# A nanobody against a SinR family protein

A tryptophan on a strand marked one side of the binding site on this target, a SinR family protein from Mycobacteriaceae. The site continued across loops to helices bearing a phenylalanine, a histidine and several charged residues.

Target sequence: MSTYYVVSYDLSKPGRDYEELHKFLRSHRDWAKVLESVWIVESDLTQLELVNAALKHMDANDHIIVTPYTGVAAWYNISPEVQKWIQKTHVS

Starting nanobody (VHH), 112 residues: EVQLVESGGGLVQAGGSLRLSCVASGITVEDNVLAWYRQPPGNERDWVATILDDTLYYADSVKGRFTVSRDNAKNTLYLQMNSLEPEDTATYYCWDGDNKIWGQGTLVTVSS

Predicted complex (target, then binder):
Amino acid sequence: MSTYYVVSYDLSKPGRDYEELHKFLRSHRDWAKVLESVWIVESDLTQLELVNAALKHMDANDHIIVTPYTGVAAWYNISPEVQKWIQKTHVS
Amino acid sequence: EVQLVESGGGLVQAGGSLRLSCVASGITVEDNVLAWYRQPPGNERDWVATILDDTLYYADSVKGRFTVSRDNAKNTLYLQMNSLEPEDTATYYCWDGDNKIWGQGTLVTVSS
Repeated sequence: MSTYYVVSYDLSKPGRDYEELHKFLRSHRDWAKVLESVWIVESDLTQLELVNAALKHMDANDHIIVTPYTGVAAWYNISPEVQKWIQKTHVS
Repeated sequence: EVQLVESGGGLVQAGGSLRLSCVASGITVEDNVLAWYRQPPGNERDWVATILDDTLYYADSVKGRFTVSRDNAKNTLYLQMNSLEPEDTATYYCWDGDNKIWGQGTLVTVSS
């Protein structure tokens, strides 16, 4: 059973390549990078499991929150590719 | 262009073992995020295992019985399935998360 989540983080090291964290987020069933530090992912993990797994790719000073995504969103000025992705996943 | 081709599925008795292969082209298994999923008959596709660089992740239902690995020289992802149970019956798919590409799947049937 899968659930959609909003994943948002603050990374403490400017200019560092967080490629491992990004690969981890792309490893889920589906994903969209909505903003530089905000993703929506469809995952088979619980929010606690998702946080714990993400921490393996983060530093001690980094911050993360994971919360269920309702399937309903409003936006301004995001890329057309991401807009199409959100519309595809919309739950009315 | 990215392609993933699964093979190795078949009919096996409960308690048996089977090894699945996913041959990749257009990407390297070493550099990409790859996973195994399965779709039991009449059910949704379920996550099985992921390999991410040096880290391996497994669904609770398969921990200790399944092992994901890769052979970089053959550009192939493997799923070794041991102690198979009838509940493992499904079509197994290889997944490339970076490109959002699915393979065509290989059917595994576990009989009692």

Residues are numbered sequentially along each chain, without an antibody numbering scheme. All structures and binding effects here were computed and would need confirmation by experiment. Each mutant was built from the current lead, the best design so far, and compared with it.

## 1. Y57->V

With Y57->V applied, binding was expected to weaken greatly. The binder's Y57, in CDR2, had packed against target F24 and hydrogen-bonded to target H57. The mutant could not be placed reliably on the target, plausibly because valine is too short to replace the ring and has no polar group.

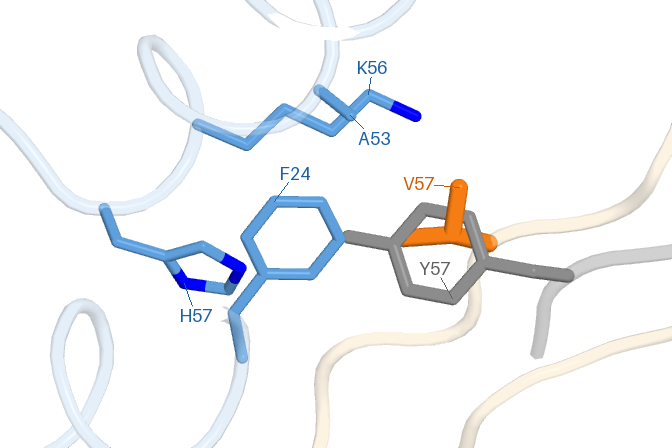
Y57->V near target F24, A53, K56 and H57, with the old side chain gray, the new one orange and target residues blue. Only one of the repeated predictions is pictured each time, with dashes for its possible hydrogen bonds; the text follows the consensus of the predictions, so the two can differ.

## 2. L52->E

L52->E sharply lowered predicted affinity. This CDR2 leucine had rested against target K23 and F24, and no dependable pose emerged without it. Glutamate probably brought an unwelcome charge to a nonpolar contact close to target E20.

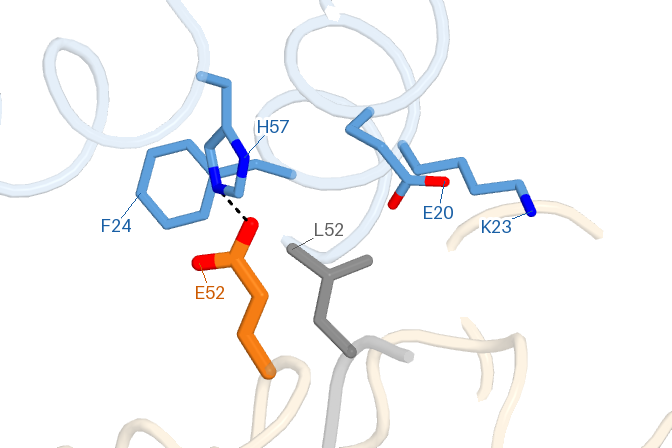
L52->E near target E20, K23, F24 and H57.

## 3. Y57->L/W95->G

Computationally, the binder carrying Y57->L/W95->G bound far less favorably than the current lead, and its position was uncertain. Leucine could not supply the tyrosine's hydrogen bond to target H57, while glycine removed the CDR3 indole that had bonded to the backbone of target H28. Either loss could have been responsible.

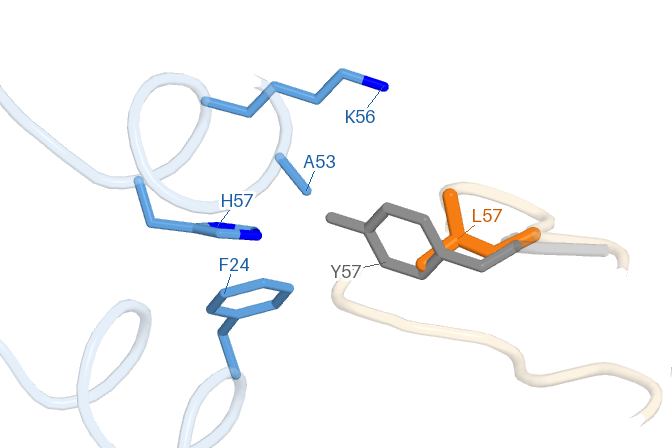
Y57->L, overlaid on the earlier pose, near target F24, A53, K56 and H57.

## 4. D53->S/K100->E

Our model estimated that D53->S/K100->E greatly diminished binding, leaving no clear pose. In CDR2, D53 had formed a salt bridge with target K23. In CDR3, K100 had paired with target D30, packed against target W31 and hydrogen-bonded to its backbone. Glutamate facing D30 should be repulsive, although the two substitutions were not separated.

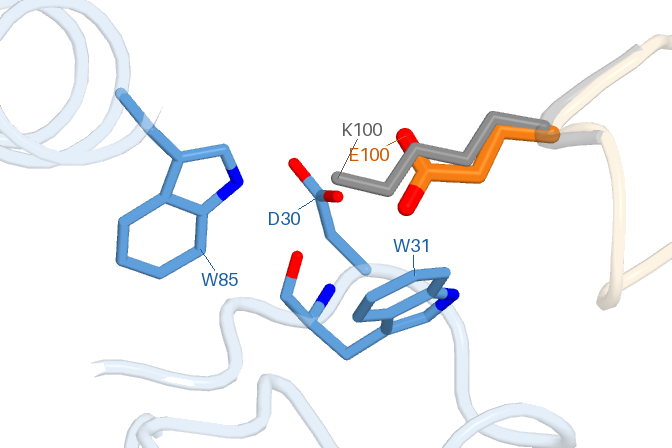
K100->E, overlaid on the earlier pose, near target D30, W31 and W85.

## 5. T50->G

Predicted binding by the T50->G mutant fell far behind the current lead, with no reliable placement. T50 in CDR2 had only grazed target S27, so its contacts did not explain the loss. Glycine may have loosened the binder's own structure.

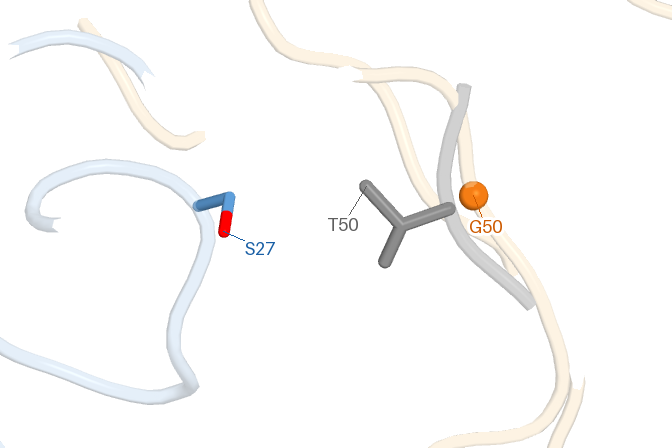
T50->G, overlaid on the earlier pose, near target S27.

## 6. N32->D/T55->D

With N32->D/T55->D, the association was expected to become much weaker. N32 in CDR1 had made no consistent target contact, and T55 in CDR2 had just brushed target H57. The mutant's pose was unresolved. Extra negative charge may have been costly, but these sparse contacts gave no clear explanation.

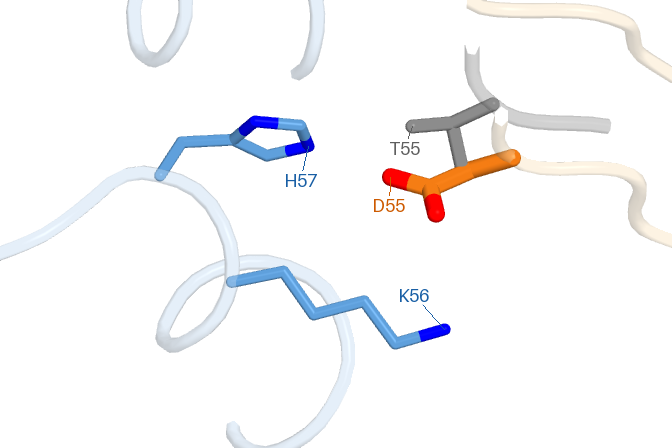
T55->D near target K56 and H57.

## 7. K100->T

K100->T cut predicted affinity severely and left the binding geometry in doubt. Threonine is neutral and short, so it presumably could neither replace the salt bridge to target D30 nor lie along target W31 as lysine had.

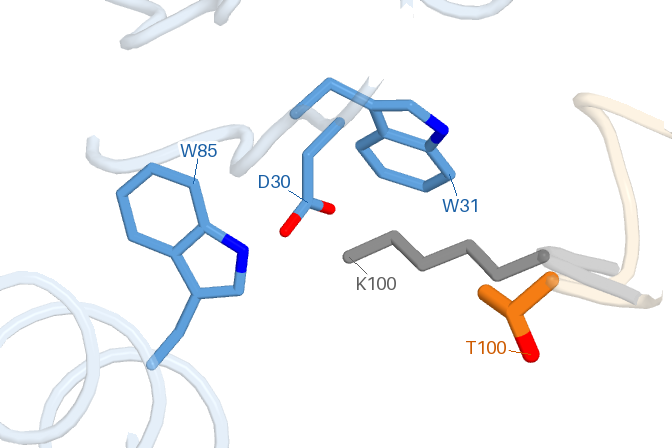
K100->T, overlaid on the earlier pose, near target D30, W31 and W85.

## 8. V33->E

In the calculations, V33->E bound far less favorably than the current lead. This CDR1 valine had packed against target K23 and S27, and the mutant found no convincing pose. Even near a lysine, the cost of partly burying a carboxylate may have outweighed any attraction.

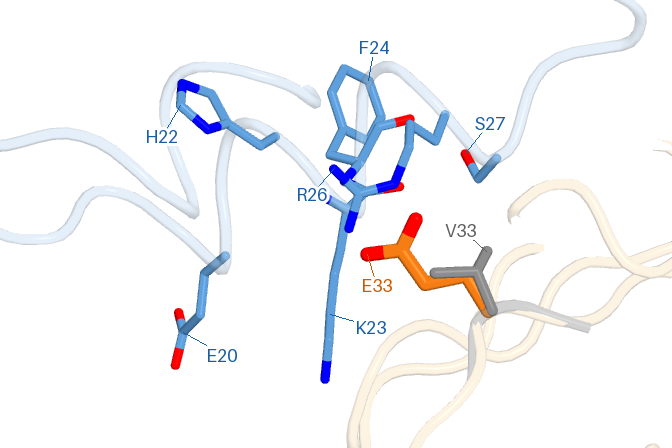
V33->E, overlaid on the earlier pose, near target E20, K23, F24, R26 and S27.

## 9. K100->V

The model estimated that K100->V greatly reduced binding, again without a trustworthy pose. Valine offered a nonpolar surface but lacked lysine's reach and charge. Together with the threonine result, this suggested that target D30 and W31 called for a long, positive side chain.

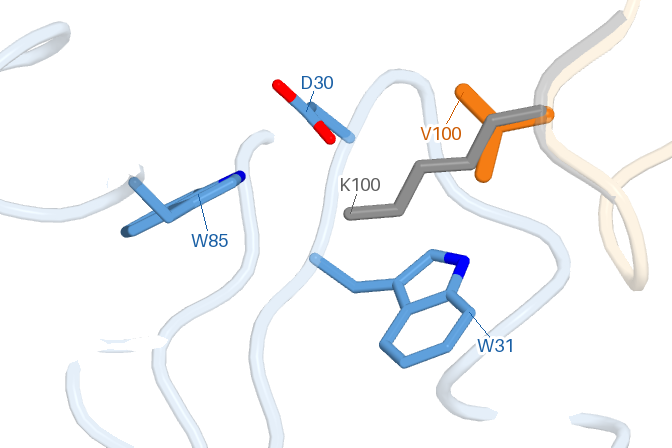
K100->V, overlaid on the earlier pose, near target D30, W31 and W85.

## 10. D53->Y

Predicted binding by D53->Y surpassed that of the current lead. Aspartate had paired with target K23 but also sat close to the like charge of target E20. Tyrosine packed against both. Elsewhere, binder L52 gained contact with target H57, and binder D98 formed a salt bridge with K23. Removing repulsion and adding ring packing apparently repaid the lost ion pair. This mutant became the current lead.

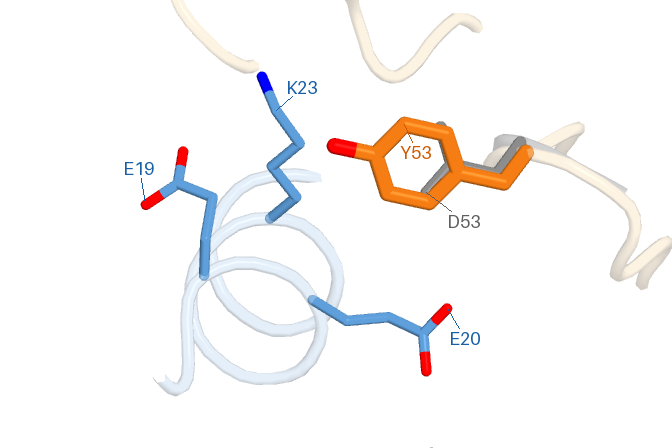
D53->Y near target E19, E20 and K23.

## 11. T50->V/L52->I

With T50->V/L52->I applied, binding was expected to weaken. Valine only skimmed target S27, as threonine had. Isoleucine kept the packing on target K23 and F24 but lost target H57. In the binder's framework, Y37 gained a hydrogen bond to the S27 backbone, while W47 lost its packing on target D44. The lost contacts may have outweighed the gain, but neither substitution could be blamed individually, and the pair was not kept.

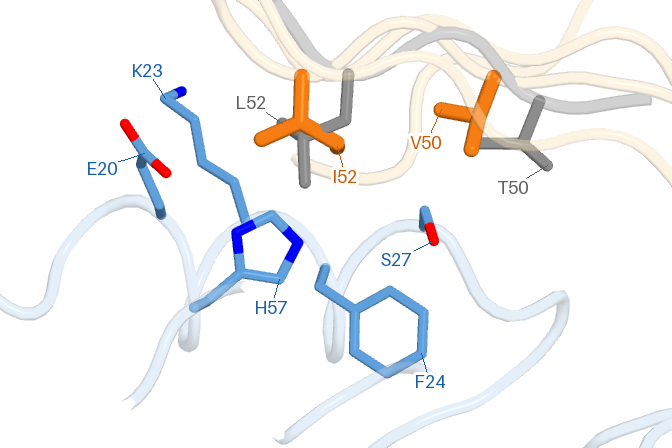
T50->V/L52->I near target E20, K23, F24, S27 and H57.

## 12. L52->I/Y57->H

L52->I/Y57->H improved predicted affinity. This time isoleucine held all of leucine's contacts, with target K23, F24 and H57. The new histidine gave up tyrosine's packing on target K56, but retained target F24 and A53 and the hydrogen bond to target H57. Unlike valine, it still offered a ring with a polar group.

Binder T55 now packed against K56, and binder W95 gained packing on target R29 and a hydrogen bond to the target S27 backbone. Salt bridges from binder D98 to K23 and from binder K100 to target D30 were lost. Both substitutions entered the current lead, with the credit undivided.

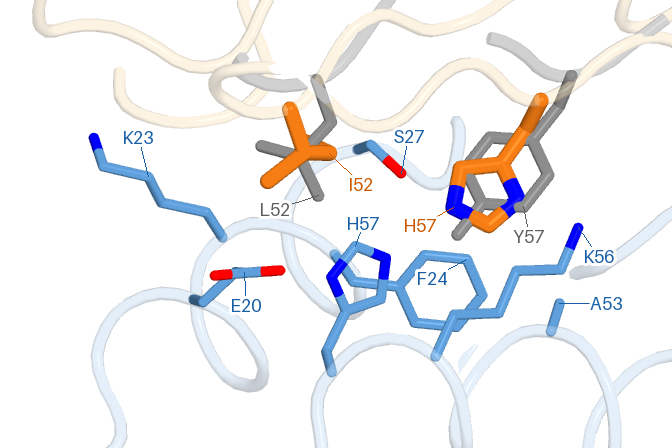
L52->I/Y57->H near target K23, F24, A53, K56 and H57.

## 13. G97->Y

Computationally, the binder carrying G97->Y bound much less favorably than the current lead and had no well-defined pose. The backbone of this CDR3 glycine had hydrogen-bonded to target W31. Such a close approach probably left no room for a ring.

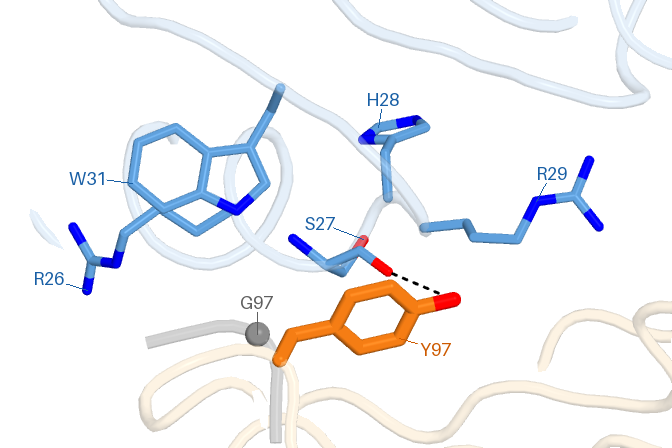
G97->Y near target R26, S27, H28, R29 and W31.

## 14. A35->M

Our model estimated that A35->M diminished binding substantially. This CDR1 alanine had scarcely reached target S27. Methionine packed against it, but binder W95 lost its hydrogen bond to the S27 backbone. The added contact may have come at the price of crowding.

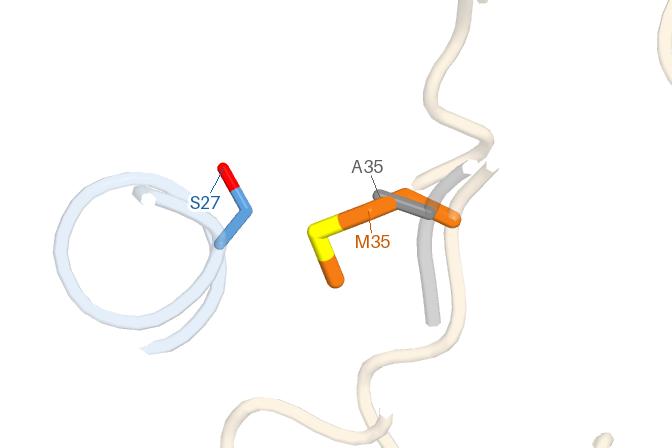
A35->M near target S27.

## 15. K100->R

Modelled binding by K100->R exceeded that of the current lead. Arginine preserved the packing on target W31 and the hydrogen bond to its backbone, and restored the salt bridge to target D30. Binder D98 also gained packing on target R26. The broad guanidinium group likely reached both D30 and W31 more easily than lysine's single amine. The substitution was carried forward.

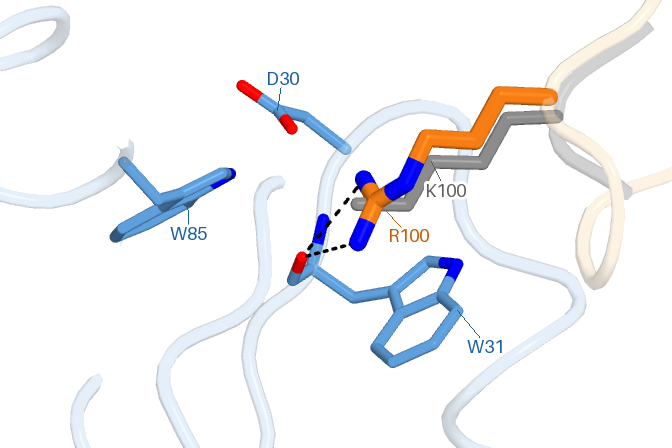
K100->R near target D30, W31 and W85.

## 16. G97->F

With G97->F, binding was expected to weaken drastically, and no credible pose was found. Phenylalanine lacks tyrosine's hydroxyl yet fared similarly. That pointed to bulk, or the loss of glycine's flexibility, disturbing the backbone bond to target W31.

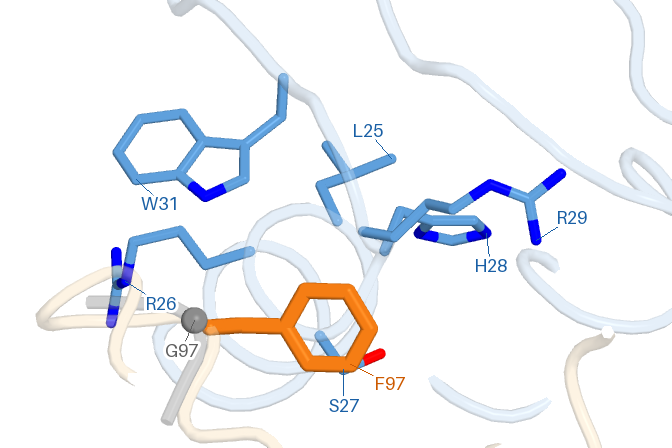
G97->F, overlaid on the earlier pose, near target R26, S27, H28, R29 and W31.

## 17. T55->S

T55->S lowered predicted affinity. By now, threonine packed against target K56 and H57, whereas serine made only glancing contact with H57. Binder I52 also lost its packing on target E20. Threonine's methyl group seemed to help fill this part of the interface, and it was retained.

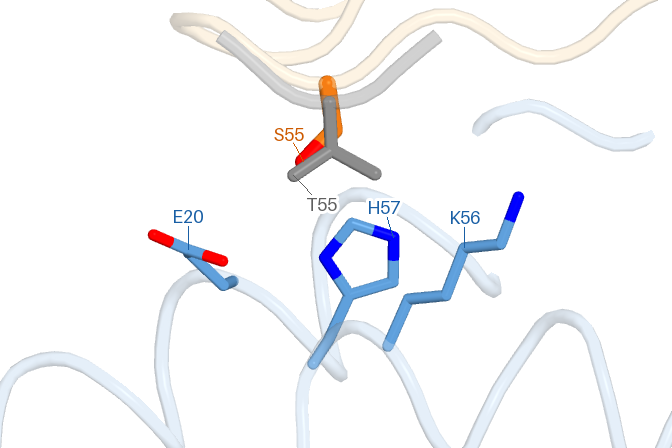
T55->S near target E20, K56 and H57.

## 18. W95->D

In the calculations, W95->D bound far less favorably than the current lead and could not be positioned with confidence. Tryptophan had packed against target H28 and R29 and donated a hydrogen bond to the H28 backbone. Aspartate lacks both the broad surface and the donor, and a possible attraction to R29 apparently did not compensate.

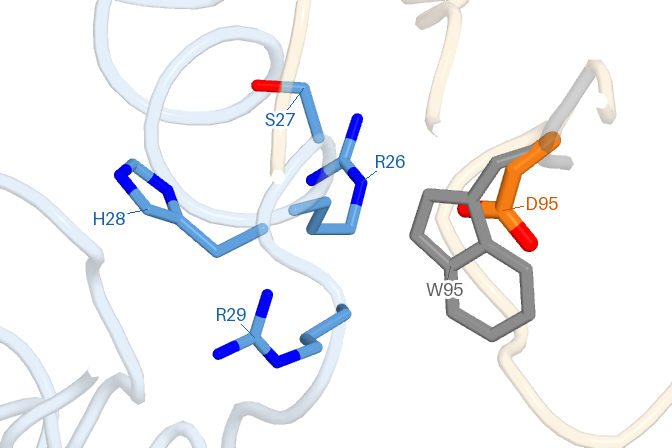
W95->D, overlaid on the earlier pose, near target R26, S27, H28 and R29.

## 19. D31->E

The model estimated that D31->E left binding about the same. The binder's D31, in CDR1, had by this stage formed a salt bridge with target K23. Glutamate kept it and added a backbone hydrogen bond to K23, without evident benefit. Either acid seemed adequate, and the current lead kept aspartate.

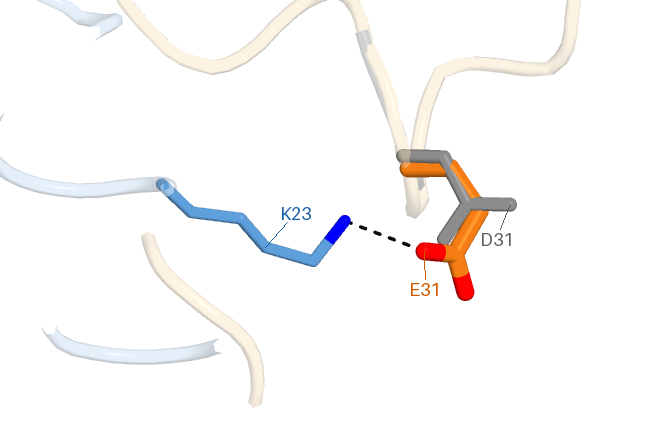
D31->E near target K23.

## The final design

The best design was mutant 15, carrying L52->I/D53->Y/Y57->H/K100->R. It was predicted to bind far better than the starting nanobody, with a confidently modelled interface.

Final sequence: EVQLVESGGGLVQAGGSLRLSCVASGITVEDNVLAWYRQPPGNERDWVATIIYDTLHYADSVKGRFTVSRDNAKNTLYLQMNSLEPEDTATYYCWDGDNRIWGQGTLVTVSS

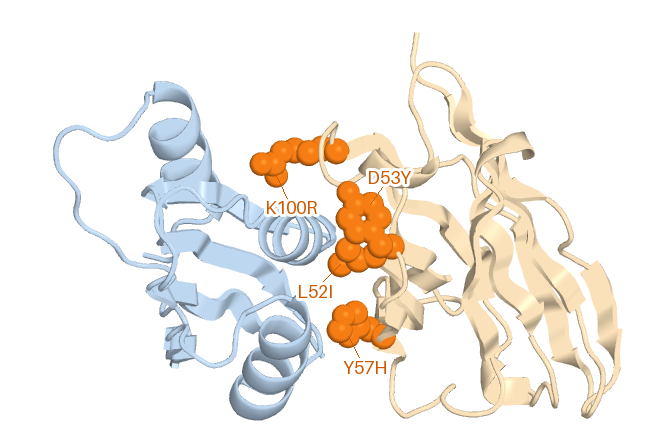
The final complex, with the target pale blue, the binder pale orange and side chains that differ from the start as orange spheres.

## What the target wanted from a binder

Along the target's helices, the predictions favored close packing by CDR2. Binder position 52 suited an aliphatic side chain against target K23 and F24, and position 53 suited tyrosine across target E20 and K23. Threonine at 55 covered target K56 and H57, while 57 favored a hydrogen-bonding ring between target F24 and H57.

Along the target's loop and strand, they favored tryptophan at binder position 95 against H28 and R29, glycine at 97 beside W31, and a long cation at 100, preferably arginine, spanning D30 and W31. Binder D31 and D98 supplied salt bridges to target K23 and R26. Framework residues Y37, R45 and W102 engaged target R29, and W47 met target D44 and L45, though none of these four was varied.

The predictions argued against acids at binder positions 33, 52 and 95, added bulk at 35 and 97, glycine at 50, and shorter side chains such as serine at 55 or valine at 57 and 100.